# Shaping a minibinder for a FitA-like antitoxin

A lone proline sat in a loop of the binding site, between helical stretches where greasy side chains mingled with charged ones. That site belonged to our target, an antitoxin FitA-like ribbon-helix-helix domain-containing protein from Microbacteriaceae.

The target: MLQVRNLPDDVHAKLKARAAAERMTLSDYVARELAKLVEYRSNAEILQALRARNLERRGGVPPTPEEVEAEKQAIVDAIRAERESR

The starting minibinder, 91 residues long: SKTEELQNLLDEFYSDLEDLFEDVDGKADTIVELLGSVKDKRLLRKAAKRAMEILQVQHDHADELDISETTFDKISDVMIDIYERLEEILQ

Modelled complex:
Amino acid sequence: MLQVRNLPDDVHAKLKARAAAERMTLSDYVARELAKLVEYRSNAEILQALRARNLERRGGVPPTPEEVEAEKQAIVDAIRAERESR
Amino acid sequence: SKTEELQNLLDEFYSDLEDLFEDVDGKADTIVELLGSVKDKRLLRKAAKRAMEILQVQHDHADELDISETTFDKISDVMIDIYERLEEILQ
């Protein structure tokens, strides 16, 4: 159980309207949005930490867009090869 | 081991990408084209979740992975780019 005190009336009304638009109770809607908020913040921290680690290992020089696109294209090409060999 | 866990997640991510290609009948030449053409948003969410699971293992268990620094960086660079693109689409 979570209770929120001092929620501004306009915020409460907007949340209620958004929940209704998705055919959810207010509680279910808020619970879903709070779960997203917690997940997003943790994910952002992970992304930033890994970027910092990779940058440090590269001596402060980020990978070029071409390097990243080449690796992504290799994944696509491998999947196509698998589909064609079926 | 954590290396085996990462490998299993990568295998599952490839399967997730195969599902995306099936959704577009194989009619995408690049990742950008693929992700922008997929109609079933559930498949996009599944791929995004998997990419983040891979990144979480890399973040939490970097010292426990028996892979080269080069391989580590390639995986994280690609997963970060794909994850962020998926989140942009799924907004």

Every structure and outcome here came from computer prediction, with nothing measured at the bench. Each candidate was made from the working design, the best so far, and compared with it. Mutated residues always belonged to the binder, and the partners they touched to the target.

## Ile80Tyr

We began on binder helix 4, where Ile80 rested against target Leu47 and Arg51. With tyrosine there, estimated affinity was lower than the working design's. The ring kept both partners and hydrogen-bonded to Arg51, but binder Glu84 lost its Leu47 contact and Arg51 salt bridge. Tyrosine probably crowded its neighbour.

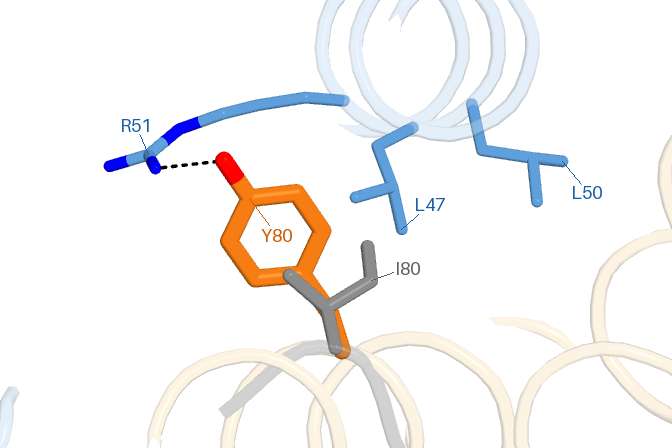
Ile80Tyr beside target Leu47, Leu50 and Arg51, with the old side chain gray, the new one orange and target residues blue. Throughout, dashed lines are the polar contacts of just the one model drawn; a bond that most other predictions lack is treated as absent in the text.

## Ala62Tyr

Ala62, on helix 3, only grazed target Arg53. Tyrosine was predicted to make the binder neither tighter nor looser. It too merely brushed Arg53, so its bulk apparently went unused.

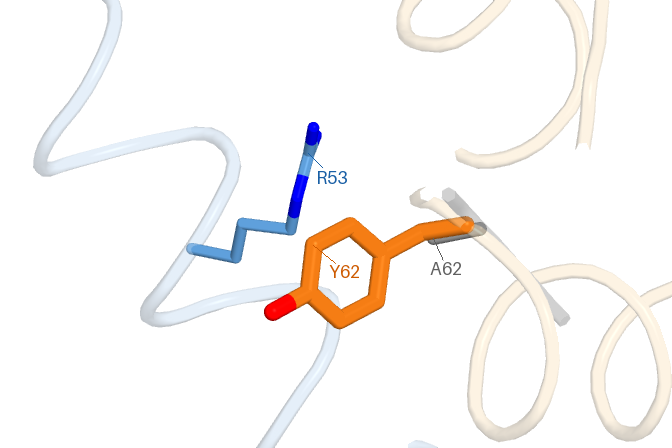
Ala62Tyr with target Arg53.

## Asp73Gly

Asp73, on helix 4, lay against target Asn54 and Arg57. Glycine versus the working design was a tie in computed binding. Both contacts faded, suggesting that they had contributed little.

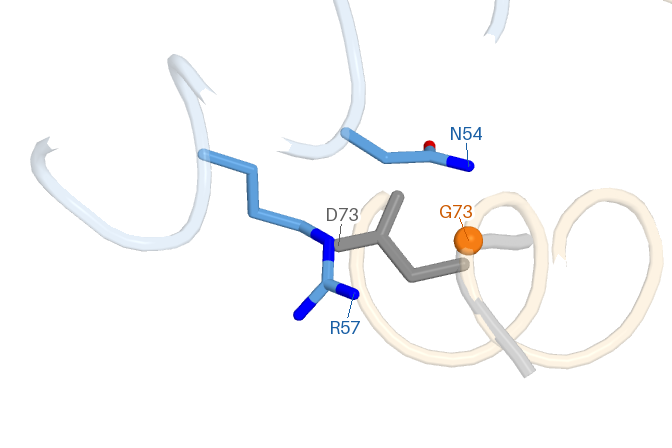
Asp73Gly with target Asn54 and Arg57.

## Ala28Glu

In a binder loop, Ala28 made a backbone hydrogen bond to target Arg80. Benchmarked against the working design, the glutamate candidate ranked lower for predicted binding. You might have expected a salt bridge, but glutamate found no stable partner and the backbone bond vanished. Loop fit seemingly mattered more than charge.

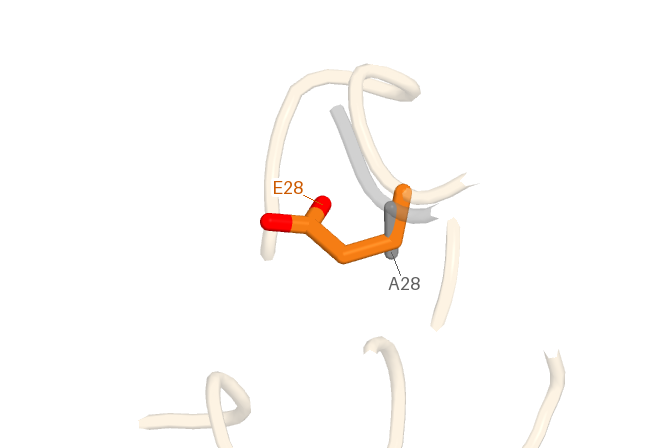
Ala28Glu, with the old binder laid onto the new pose and no target residue near enough to draw.

## Asp81His

Asp81, on helix 4, touched target Val68 and formed a salt bridge with Lys72, close to the like charge of Glu69. Histidine's estimated affinity fell below the working design's. The complex could not be placed reliably, so a lost salt bridge was only a plausible explanation.

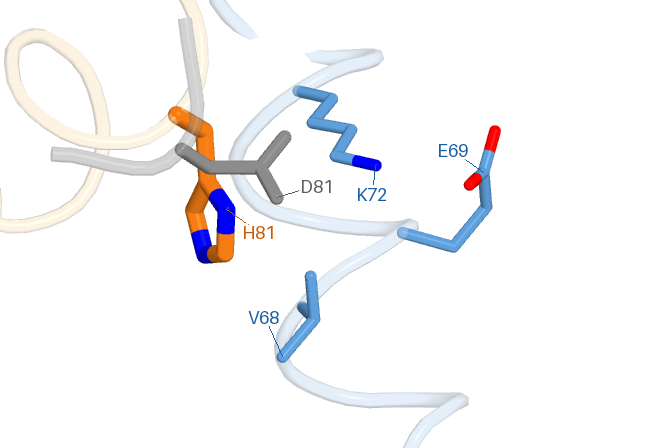
Asp81His with target Val68, Glu69 and Lys72.

## Asp77Ile

One turn away, Asp77 hydrogen-bonded to target Asn54. Isoleucine was predicted to make a tighter binder, and this became the working design. It nestled against Asn54, Val68 and that loop proline, Pro63. Covering nonpolar surface probably outweighed losing the hydrogen bonds from binder Asp77 and Ser76 to Asn54.

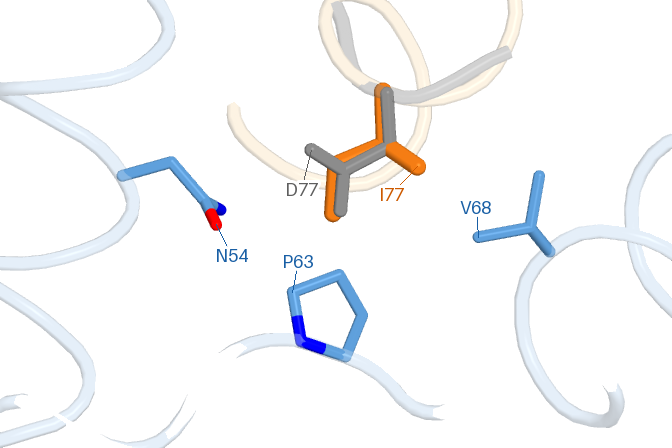
Asp77Ile with target Asn54, Pro63 and Val68.

## Glu18Asp + Asp29Trp

Glu18, on helix 1, paired with target Arg86; loop residue Asp29 paired with Arg80 and made a backbone hydrogen bond to Gln73. In modelled binding, the advantage went to the candidate, and both mutations were carried forward.

Asp18, though near target Glu82, bridged to both Arg83 and Arg86 and added a backbone bond to Arg83. Trp29 kept the Gln73 bond and lay against Arg80, which also gained contacts with binder Phe21 and Gly26. Fuller engagement of the arginines may have helped, but neither mutation was tested alone.

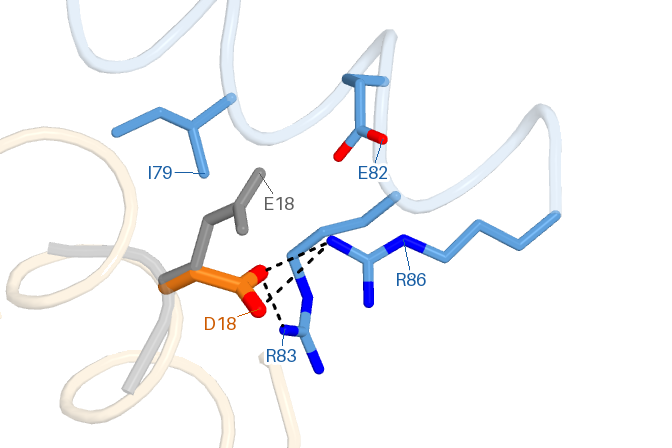
Glu18Asp with target Ile79, Glu82, Arg83 and Arg86.

## Asp18Ile + Asp81Ser

Asp18 now held target Arg83 and Arg86, while Asp81 held Lys72. Against the working design, this double replacement ranked lower for predicted binding. Ile18 touched Ile79 and Ser81 hydrogen-bonded to Lys72, apparently a poor trade for the salt bridges, although the blame could not be divided.

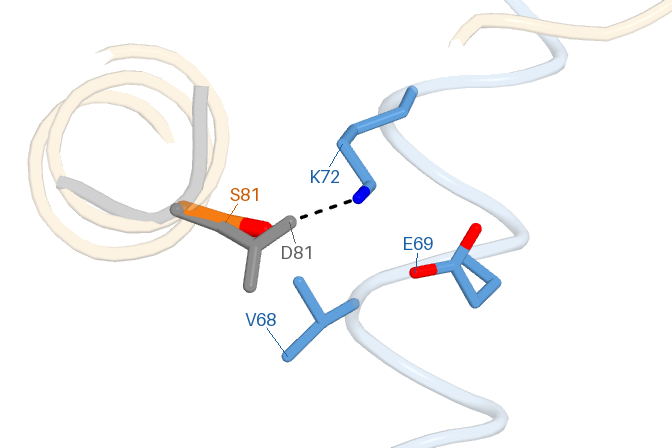
Asp81Ser with target Val68, Glu69 and Lys72.

## Thr71Glu

Thr71, on helix 4, had no lasting target contact. The glutamate candidate's estimated affinity was close to the working design's. It found no partner either, and binder Lys74 lost its salt bridge to target Glu71 without evident cost.

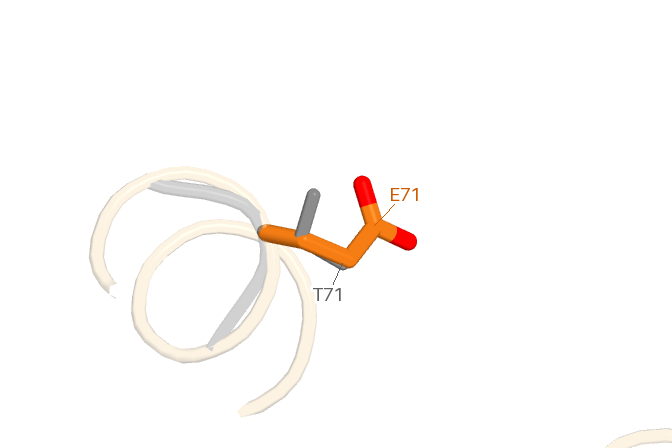
Thr71Glu, with no target residue near enough to draw.

## Lys74Arg

In the working design, Lys74 still leaned on target Glu71 and paired with its charge. Arginine left predicted binding neither tighter nor looser. It made the same contacts, so either positive side chain seemed to serve.

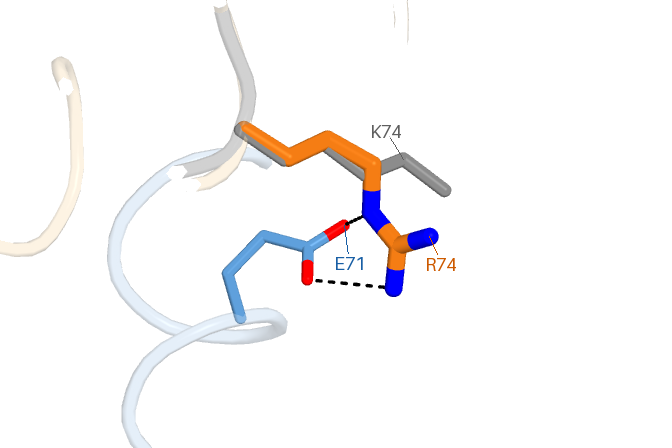
Lys74Arg with target Glu71.

## Met52Leu

Met52, on helix 3, reached target Asn43, Ile46 and Leu47. Leucine and the working design tied in computed binding. The shorter side chain kept only Asn43, so the contacts did not explain this tolerance.

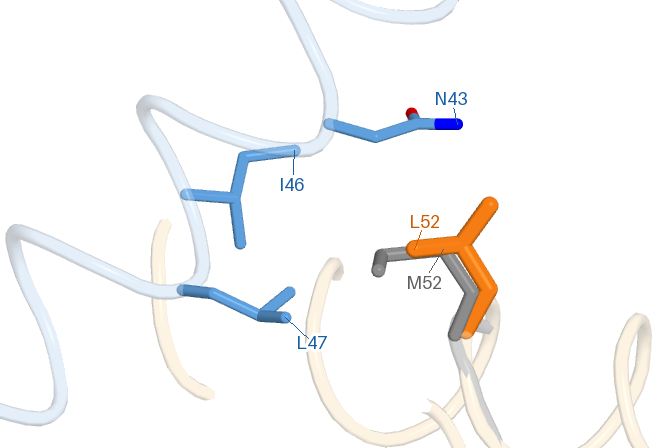
Met52Leu with target Asn43, Ile46 and Leu47.

## Leu55Trp

A turn along, Leu55 met target Leu50. Benchmarked against the working design, tryptophan ranked far lower for predicted binding. No trustworthy arrangement of the complex emerged; perhaps the double ring was too large to fit between the helices.

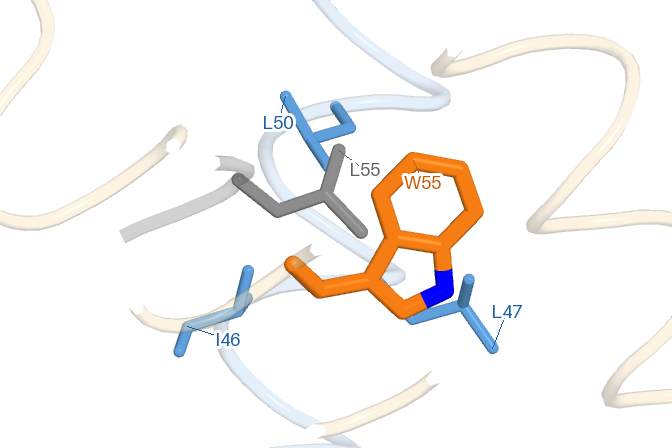
Leu55Trp with target Ile46, Leu47 and Leu50.

## Ile31Met

On helix 2, Ile31 touched target Lys72 and Val76. Methionine raised estimated affinity above the working design's and was kept. It retained both partners and added Ile75. The longer, flexible chain probably fitted better, even though binder Phe21 lost contact with Val76, and binder Ile77 with Asn54 and Val68.

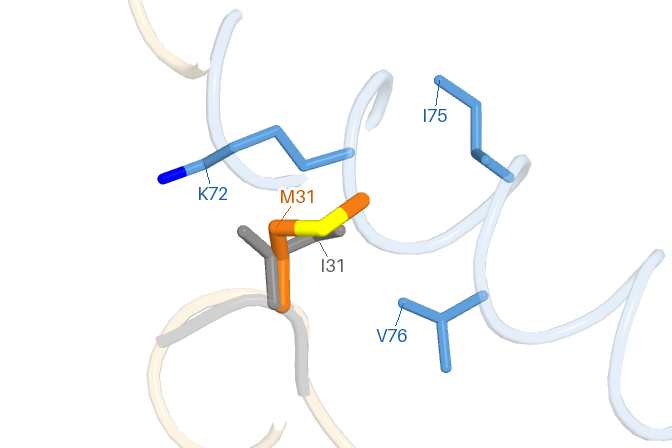
Ile31Met with target Lys72, Ile75 and Val76.

## Gln56Glu + Asp73Leu

Gln56, on helix 3, rested on target Ile46, while Asp73 by now only skimmed Asn54. Together, the mutations were predicted to make the binder neither tighter nor looser. Glu56 kept Ile46, and Leu73 settled against Asn54 and Arg57. As with glycine earlier, position 73 seemed to matter little, though the two effects could have cancelled.

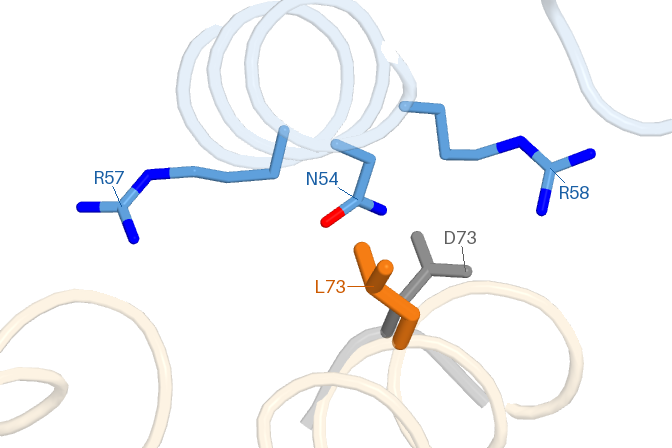
Asp73Leu with target Asn54, Arg57 and Arg58.

## Phe72Tyr

Phe72, on helix 4, lay across target Leu50 and Arg53. Tyrosine versus the working design came out even in modelled binding. Both contacts survived, suggesting that the ring did the work and the hydroxyl added little.

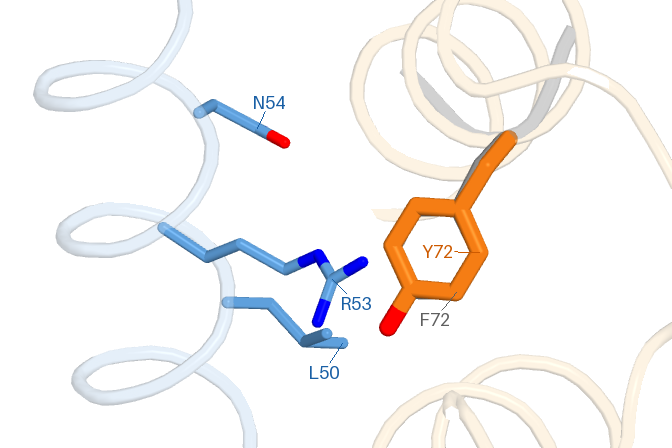
Phe72Tyr with target Leu50, Arg53 and Asn54.

## Asp18Thr + Asp81Lys

Asp18 was still paired with target Arg83 and Arg86, and Asp81 with Lys72. This candidate ranked far below the working design for predicted binding. Thr18 scarcely reached Ile79, Lys81 kept only Val68, and binder Val78 and Ile82 lost hold of Lys72. Repulsion between the lysines may have compounded the missing salt bridges, but neither mutation was isolated.

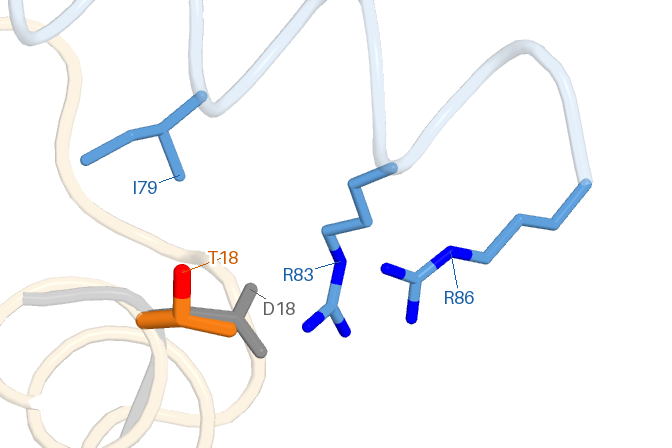
Asp18Thr with target Ile79, Arg83 and Arg86.

## Ile77Phe

Ile77 now sat against target Pro63 and Glu67. With phenylalanine, estimated affinity stayed close to the working design's, so isoleucine remained. The ring kept both partners and added Val68 and Glu71; perhaps isoleucine already covered the surface that mattered.

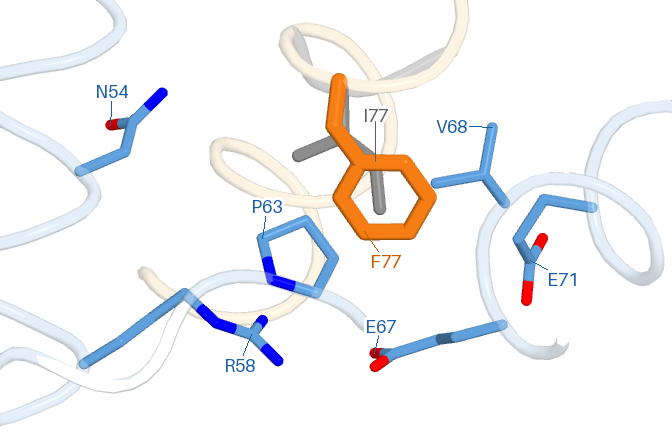
Ile77Phe with target Asn54, Arg58, Pro63, Glu67, Val68 and Glu71.

## Glu18Asp + Asp29Trp + Ile31Met + Asp77Ile

The best design overall carried these four mutations and ranked far above the start for predicted binding, with a confidently modelled interface.

Its sequence: SKTEELQNLLDEFYSDLDDLFEDVDGKAWTMVELLGSVKDKRLLRKAAKRAMEILQVQHDHADELDISETTFDKISIVMIDIYERLEEILQ

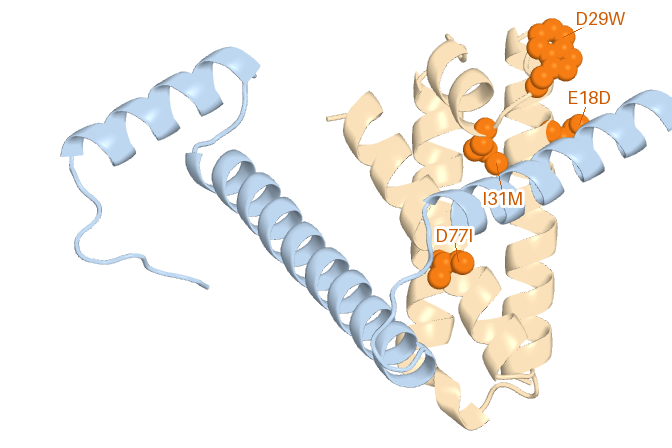
The whole final complex, with the target pale blue, the binder pale orange and side chains that differ from the start as orange spheres.

So what did this target want? The predictions favored nonpolar packing along both helical stretches. Binder Met52, Leu55, Phe72 and Ile80 covered the patch around target Leu47 and Leu50, while binder Tyr14, Leu17 and Phe21, never varied, gathered on Ile79. Modelled binding improved with a hydrophobic residue at binder position 77, beside the proline, and with flexible methionine at 31, reaching target Ile75.

Around that packing, the predictions favored aspartate at binder position 81, facing target Lys72, and the combination of Asp18 and Trp29 against target Arg80, Arg83 and Arg86. They were largely indifferent to the replacements tried at binder positions 52, 56, 62 and 71 through 74. What they disfavored was a bulky ring at 55 or 80, glutamate in place of the loop's small Ala28, and giving up the acid at 81, alone or together with the one at 18.